User: The target is a DUF3775 domain-containing protein from Pseudomonas: MTYVLKQLSAAEIRRIGDLSRAMIEDGPSVVRIGELDLDRVFNRTPEEAALADGISALSREKKLELIALTYFGRGDASDEEPEAGIARLRRIFERDSDEEIADKIVGKSPALASYLDNALAKIEA

The starting nanobody, numbered sequentially, is: QVQLVESGGGLVQAGGSLRLSCAASGSISNFRAAGWYRQAPGKQRELVAAILRSGETLYADSVKGRFTLSRDNAKNTVYLQMNSLKPEDTAVYYCNVQGVKQYWGQGTQVTVSS

Modelled complex:
Amino acid sequence: MTYVLKQLSAAEIRRIGDLSRAMIEDGPSVVRIGELDLDRVFNRTPEEAALADGISALSREKKLELIALTYFGRGDASDEEPEAGIARLRRIFERDSDEEIADKIVGKSPALASYLDNALAKIEA
Amino acid sequence: QVQLVESGGGLVQAGGSLRLSCAASGSISNFRAAGWYRQAPGKQRELVAAILRSGETLYADSVKGRFTLSRDNAKNTVYLQMNSLKPEDTAVYYCNVQGVKQYWGQGTQVTVSS
Repeated sequence: MTYVLKQLSAAEIRRIGDLSRAMIEDGPSVVRIGELDLDRVFNRTPEEAALADGISALSREKKLELIALTYFGRGDASDEEPEAGIARLRRIFERDSDEEIADKIVGKSPALASYLDNALAKIEA
Repeated sequence: QVQLVESGGGLVQAGGSLRLSCAASGSISNFRAAGWYRQAPGKQRELVAAILRSGETLYADSVKGRFTLSRDNAKNTVYLQMNSLKPEDTAVYYCNVQGVKQYWGQGTQVTVSS
């Protein structure tokens, strides 16, 4: 193993992946339109709310580790040692606000679960 | 903090055109949805147009065919091209994005004179 989790547990990461999967399985991407139906575009489903609220509730240090692991699992450090790569990825987001970090993580849906699975597999191998 | 900066409102004669812009401080491709609401005096705020994360656009029936919503992810900007403007389009137009919470602009006035 070449990276040890510093803030998050593997269980927390898996829970976030599960929340992201639950969003995808419900999968409505388009709301059919009357005037009232347009307002429903901006109402989150319970699954969307659970993911967004779950990520928002994390401490800043947990958010920074999570976003670094998300991009690591996407492959953004494939040519780096895991510890160095994850540290570099974390530094990219250190200027972002907590809300900006959370928005970026949620914005990786629907692929977020896949990226987190990849990250865990790499650090557990 | 996500900040939204609106521009492009103003006074225009009926039949004219305006282009509204909404520049976001964060990446707009991360948001579930982005778009424009409007509120005329004495009326409820209504959704005018939205673009979903997928890129799909939605329009209120009252503006369909006249307004075009577009997104420039590189500039983190959402645009509303408003053509064939009518006096009933007069309202304060608000940019809205849905991230981990809803983010609103301060509004820009559009006034269409007859």

Every structure and binding effect here is a computer prediction, not a measurement.

Should I prioritize a first trial changing the nanobody's Arg53 to Ala, Tyr59 to Ile, Gly99 to Asn and Val100 to Leu?

Expert: No, predicted binding falls sharply. In the starting design, CDR3's Val100 rests against target Ala102 and Asp103, its backbone hydrogen-bonding to the latter, while the other edited residues only graze the target. The variant has no reliable pose, and no single edit can be blamed. The start remains the baseline.

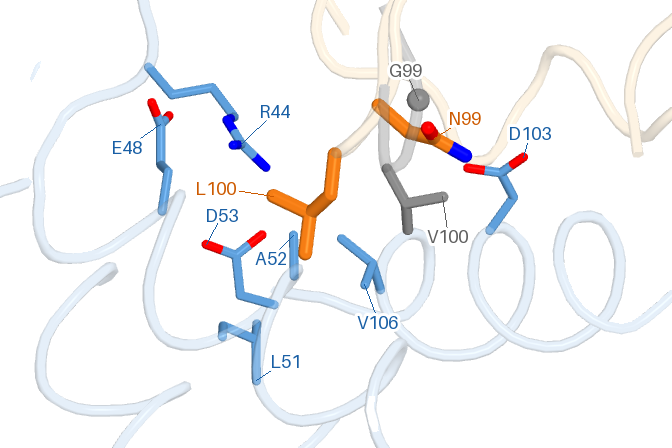
Val100 to Leu and Gly99 to Asn, overlaid on the earlier pose near target Ala52, Asp103 and Val106, with old side chains gray, new ones orange and target residues blue. Each close-up shows one of several predicted models, with close polar atoms joined by dashes; the description keeps to bonds found in a majority of the models.

User: Is combining Arg53 to Lys, Tyr59 to Ser and Tyr103 to Trp deleterious to binding?

Expert: Yes, it is predicted to be deleterious. The CDR2 residues Arg53 and Tyr59 make only glancing contact, but CDR3's Tyr103 hydrogen-bonds to target Asp103. Tryptophan may not reproduce that geometry, though the new pose is too uncertain to tell.

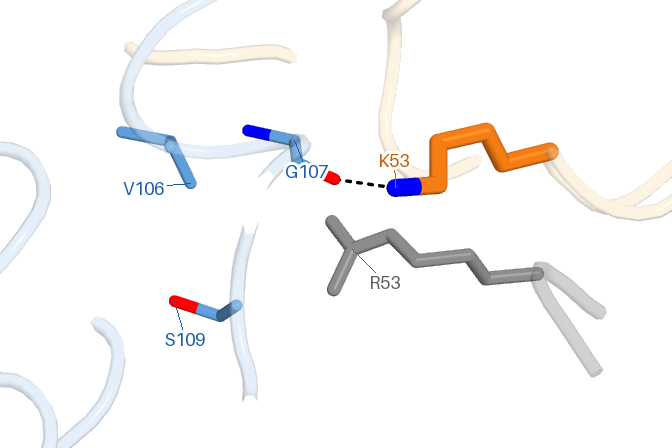
Arg53 to Lys beside target Val106, Gly107 and Ser109.

User: How does a variant with Ala33 to Val, Leu58 to Phe, Lys101 to Thr and Tyr103 to Met compare with the baseline?

Expert: Its predicted affinity falls short. The binder's Ala33 and Leu58 originally lean on target Phe42 and Ile33, respectively, and its Lys101 forms a salt bridge with target Glu99. Removing that charge and the Tyr103 hydroxyl could cost polar contacts, but no dependable pose emerges to confirm it.

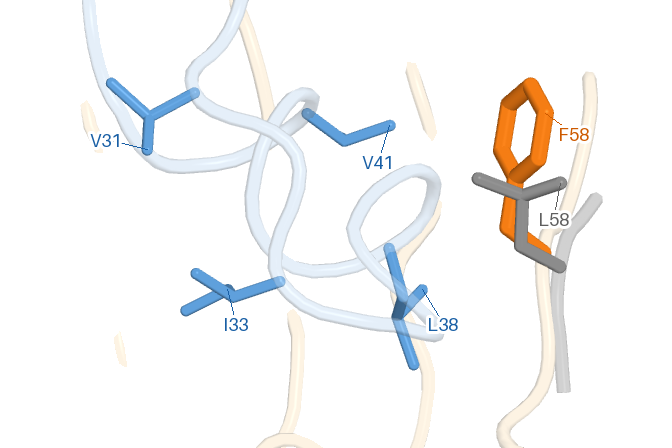
Leu58 to Phe among target Val31, Ile33, Leu38 and Val41.

User: Describe the change in predicted affinity from Arg32 to Trp, Val100 to Lys and Gln102 to Leu.

Expert: Predicted affinity falls steeply. CDR1's Arg32 pairs with target Glu48 and hydrogen-bonds to the backbone of target Val41 and Asn43, a network that uncharged tryptophan is unlikely to preserve. The binder's Val100 also trades a hydrophobic side chain for a charged one, while Gln102 has little contact to lose. The variant cannot be placed confidently, and the cause stays open.

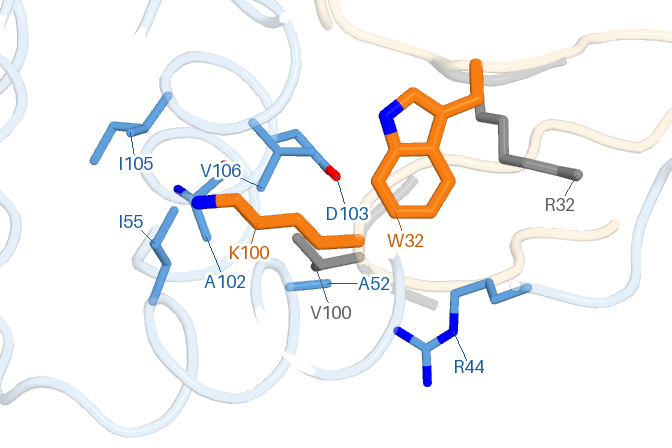
Arg32 to Trp and Val100 to Lys, overlaid on the earlier pose near target Arg44, Ala52 and Asp103.

User: Should I prioritize Leu52 to Trp, Gly99 to Lys and Tyr103 to Phe together?

Expert: No, predicted binding drops heavily. These edits enlarge CDR2's contact residue at target Val30, add a long side chain beside target Asp103 and remove the hydroxyl that bonds to that aspartate. Any could contribute, and there is no trustworthy pose to inspect.

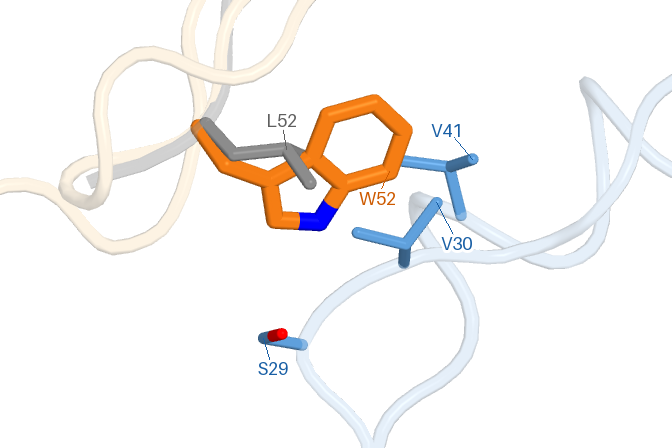
Leu52 to Trp, overlaid on the earlier pose near target Ser29, Val30 and Val41.

User: Is Glu56 to Trp deleterious?

Expert: No, it is predicted to be about neutral. CDR2's Glu56 lies against target Val30, whereas the broad indole covers target Gly27, Pro28 and Val31. The binder's Arg32 gains a salt bridge to target Asp26, and its Leu52 reaches target Asp26 and Val41. These extra contacts bring no clear gain, so the baseline keeps Glu56.

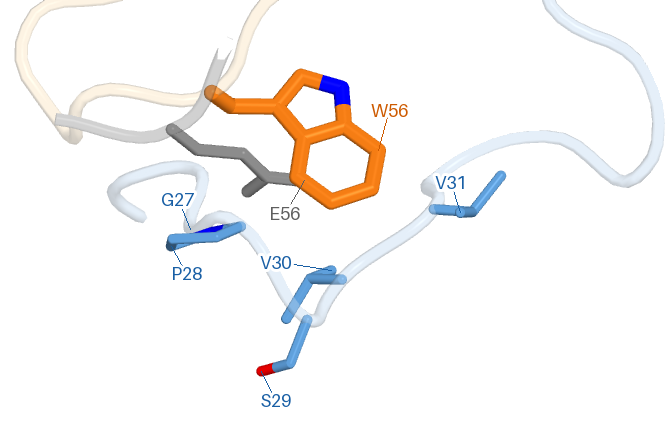
Glu56 to Trp beside target Gly27, Pro28, Val30 and Val31.

User: How does Arg32 to Lys compare with the baseline?

Expert: It matches the baseline closely in predicted affinity. Lysine keeps the salt bridge to target Glu48 and the hydrogen bonds to the backbone of target Val41 and Asn43. A long, positively charged donor therefore seems sufficient here. Arg32 stays.

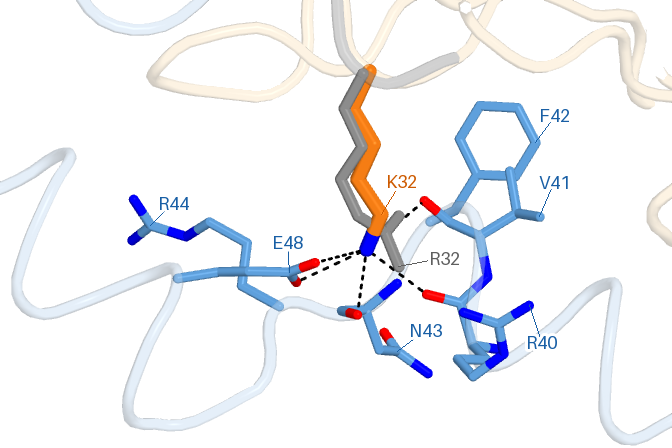
Arg32 to Lys beside target Val41, Asn43 and Glu48.

User: Describe the predicted effect of Gly99 to Ala.

Expert: Predicted affinity falls sharply. The binder's Gly99 only brushes target Asp103, yet adding a methyl group leaves no credible pose. Perhaps space is tight, or CDR3 needs a backbone shape that glycine adopts most easily. This could also account for the losses in the earlier trials with Asn or Lys here.

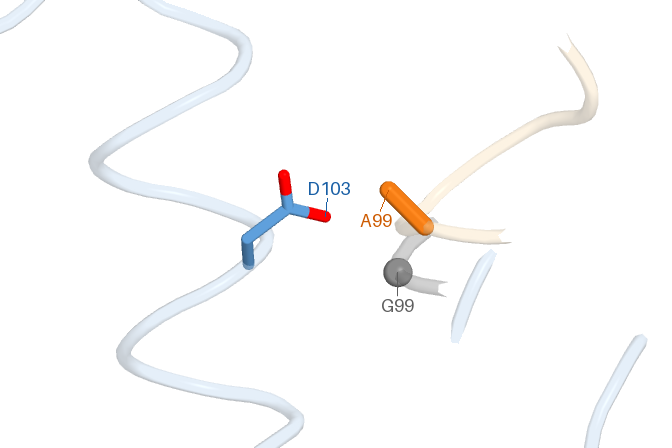
Gly99 to Ala next to target Asp103.

User: Should I prioritize Gln98 to His, Gly99 to Lys and Lys101 to Leu as a set?

Expert: No, predicted binding is much weaker. The binder's Gln98 sits against target Phe42 and hydrogen-bonds to its backbone, and leucine cannot replace Lys101's salt bridge to target Glu99. The new pose is unresolved, and losing the glycine might alone be enough.

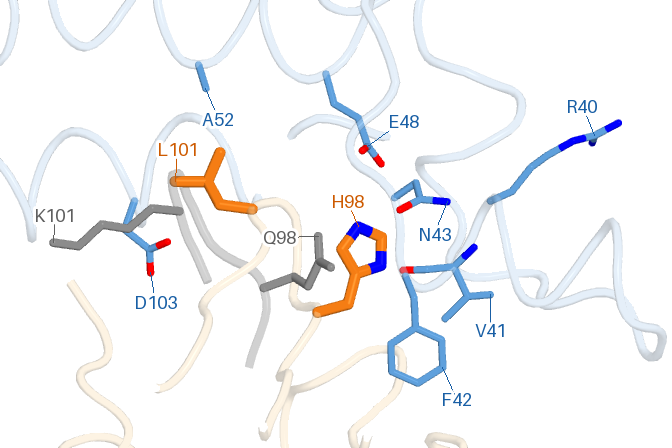
Gln98 to His and Lys101 to Leu, with target Phe42, Glu48 and Asp103.

User: Is Gly26 to Tyr deleterious?

Expert: No, it is predicted to be strongly advantageous. CDR1's Gly26 has no lasting contact with the target. Tyrosine reaches a target helix, lying against Glu100 and Asp103 and hydrogen-bonding to Asp103. A ring tipped with a hydroxyl plausibly suits this acidic surface by offering both packing and a donor. This variant becomes the baseline.

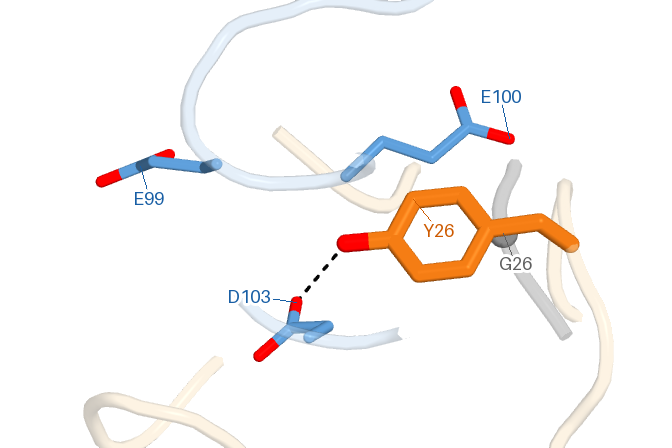
Gly26 to Tyr beside target Glu99, Glu100 and Asp103.

User: How does Tyr26 to Phe compare with that baseline?

Expert: It falls far short in predicted affinity. The ring still meets target Glu100 but loses its packing and hydrogen bond with target Asp103. Packing also disappears between binder Val100 and target Val106, and between binder Tyr103 and target Asp103. Since only a hydroxyl is removed, that group appears central to tyrosine's benefit.

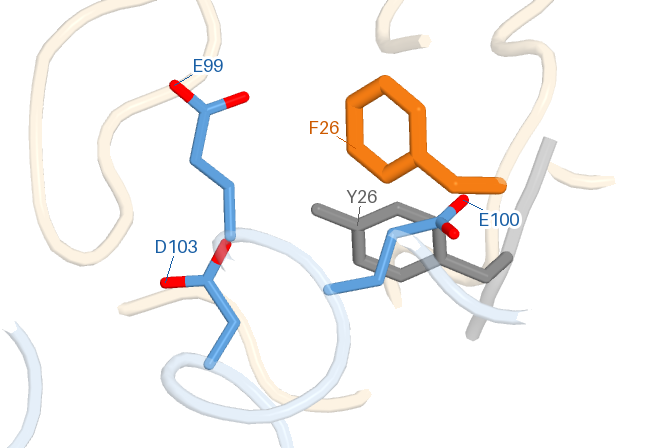
Tyr26 to Phe beside target Glu99, Glu100 and Asp103.

User: Describe the predicted effect of Tyr26 to Lys.

Expert: Predicted affinity falls a long way, and no convincing pose remains. A positive charge might seem suited to target Glu100 and Asp103, but flexible lysine apparently cannot replace a rigid ring that positions a hydroxyl. Tyr26 stays.

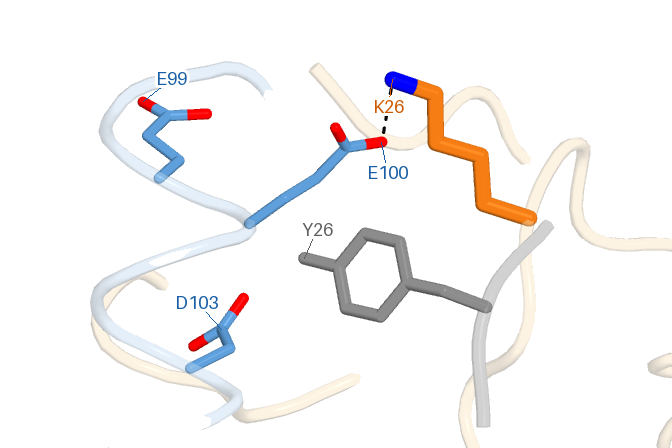
Tyr26 to Lys beside target Glu99, Glu100 and Asp103.

User: Should I prioritize Asn30 to Ser, Phe31 to Leu and Asn96 to Lys together?

Expert: Yes, predicted binding rises, and the pose shifts. In CDR1, Ser30 gives up asparagine's contacts with target Asp103 and Lys104, while residue 31 moves from target Asp103 to the greasier Met23 and Val106. CDR3's Lys96 lies against target Phe42, which asparagine hardly reaches. Better hydrophobic contact may explain the gain, but no edit is isolated. All three enter the baseline.

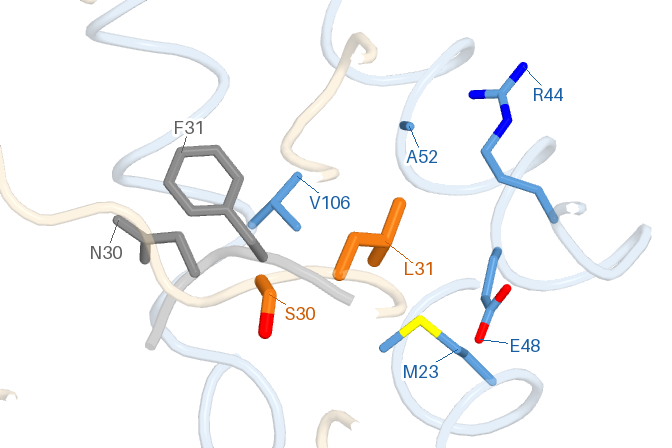
Phe31 to Leu and Asn30 to Ser near target Met23 and Val106, with the old binder overlaid on the new pose.

User: Is combining Tyr26 to Phe, Ser29 to Leu, Leu31 to Phe and Tyr103 to Val deleterious?

Expert: Yes, severely so in the prediction. The binder's Phe26 keeps its packing, but neither it nor Val103 hydrogen-bonds to target Asp103 as the tyrosines do. Its Phe31 and Val103 have no stable target contact, and Leu29 loosens serine's contact with target Gly107. Framework Tyr37 gains a hydrogen bond to target Asp39, evidently without compensating. The loss fits the earlier result for Phe26 alone.

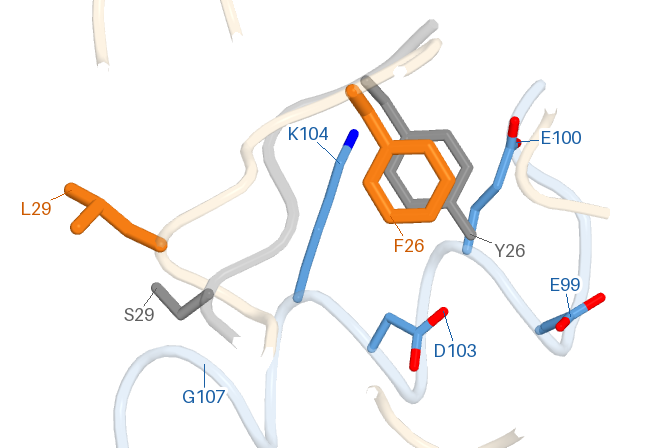
Tyr26 to Phe and Ser29 to Leu near target Glu100, Asp103 and Gly107.

User: How does a variant with Leu31 to Phe, Ala33 to Val, Glu56 to Trp and Gln98 to Leu compare with the baseline?

Expert: It outperforms the baseline in predicted affinity. The binder's Val33 extends alanine's contact with target Phe42 to Val41, and its Leu98 keeps Phe42 while releasing target Arg44. Both put nonpolar side chains on a nonpolar patch, which may help. Its Phe31 returns to target Asp103, and Trp56 trades a hydrogen bond with the backbone of target Val31 for packing on target Gly27 and Pro28. Trp56 alone is about neutral in the earlier trial, and the credit here cannot be divided. All four carry forward.

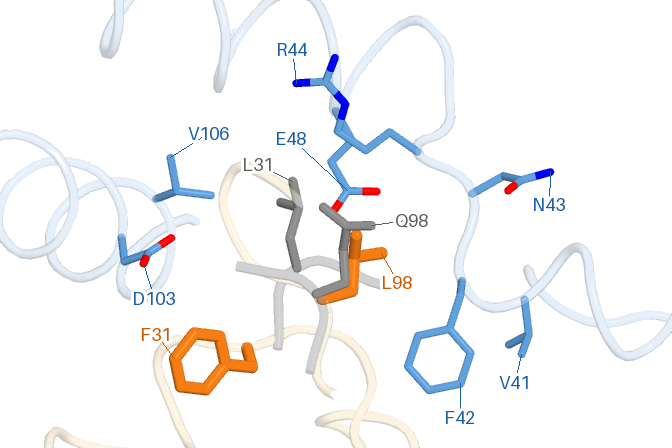
Gln98 to Leu and Leu31 to Phe near target Phe42, Arg44 and Asp103.

User: Describe the predicted effect of Ser54 to Asn, Trp56 to Glu and Gly99 to Thr.

Expert: Predicted affinity falls greatly, even though Thr99 gains a hydrogen bond to target Asp103. In CDR2, Asn54 loses serine's faint contact with target Asp26 and Gly27, and Glu56 only skims the loop that tryptophan covers. CDR1 also loses packing on target Asp26, Asp103 and Lys104. Given the alanine result, replacing Gly99 is a likely contributor.

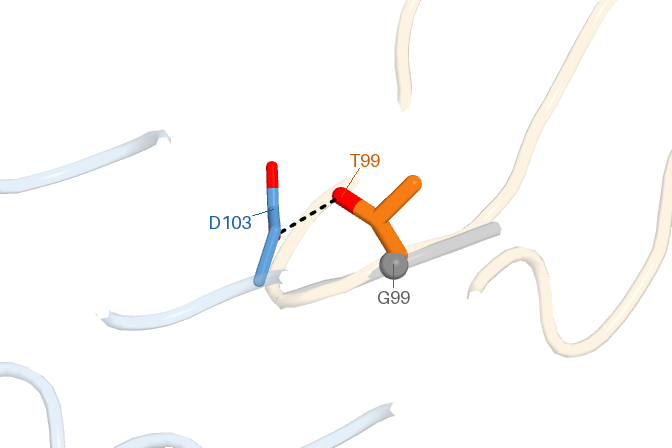
Gly99 to Thr next to target Asp103.

User: Should I prioritize Arg32 to Tyr, Val33 to Phe, Arg53 to Trp and Tyr103 to Glu together?

Expert: No, predicted binding falls drastically, with no reliable pose. The edits remove Arg32's charge pairing with target Glu48 and replace Arg53, which in this baseline hydrogen-bonds to target Asp26 and Ser109. The binder's Phe33 may crowd target Phe42, and its Glu103 may repel target Glu99 and Asp103. These possibilities cannot be separated, and the baseline stands.

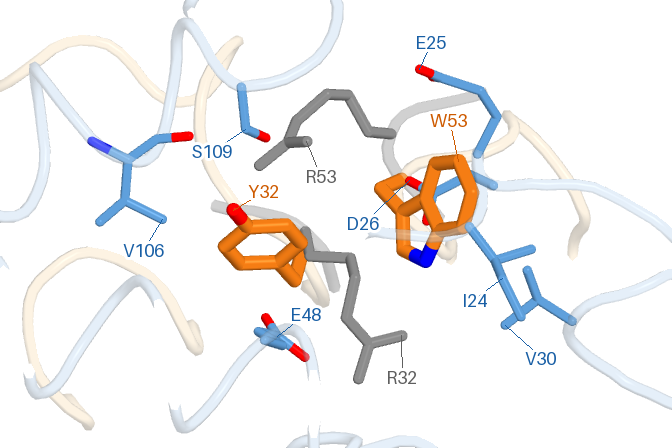
Arg32 to Tyr and Arg53 to Trp, overlaid on the earlier pose near target Asp26, Glu48 and Ser109.

User: Which design is best overall, and what does this target want from a binder?

Expert: The best carries Gly26 to Tyr, Asn30 to Ser, Ala33 to Val, Glu56 to Trp, Asn96 to Lys and Gln98 to Leu. It has a confidently modelled interface and is predicted to bind far better than the start.

Its sequence is: QVQLVESGGGLVQAGGSLRLSCAASYSISSFRVAGWYRQAPGKQRELVAAILRSGWTLYADSVKGRFTLSRDNAKNTVYLQMNSLKPEDTAVYYCKVLGVKQYWGQGTQVTVSS

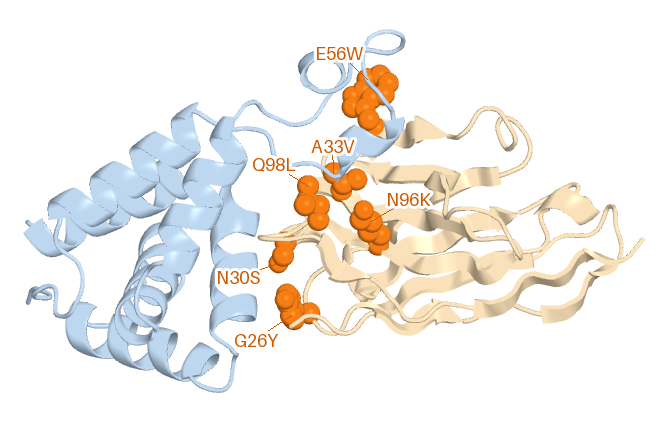
The whole final complex, with the target pale blue, the binder pale orange and side chains differing from the start as orange spheres.

At the target's acidic helix bearing Glu99, Glu100 and Asp103, the predictions favor hydrogen-bond donors and a complementary charge. Binder Tyr26 has the clearest support, joined by Tyr103, Lys101 and the backbone of Val100. Target Glu48 and the nearby backbone suit Arg or Lys at binder position 32.

Around target Leu38, Val41 and Phe42, the favored design offers nonpolar surface from Val33, Tyr37, Leu47, Leu58, Leu98 and the chain of Lys96. Its Leu52, Arg53 and Trp56 meet the target stretch from Asp26 to Pro28. None of these is shown to improve predicted binding by itself.

The predictions argue against Phe or Lys at binder position 26 and against replacing its Gly99. Variants that put an aromatic at position 32 or replace Tyr103 also fare poorly, though always alongside other edits.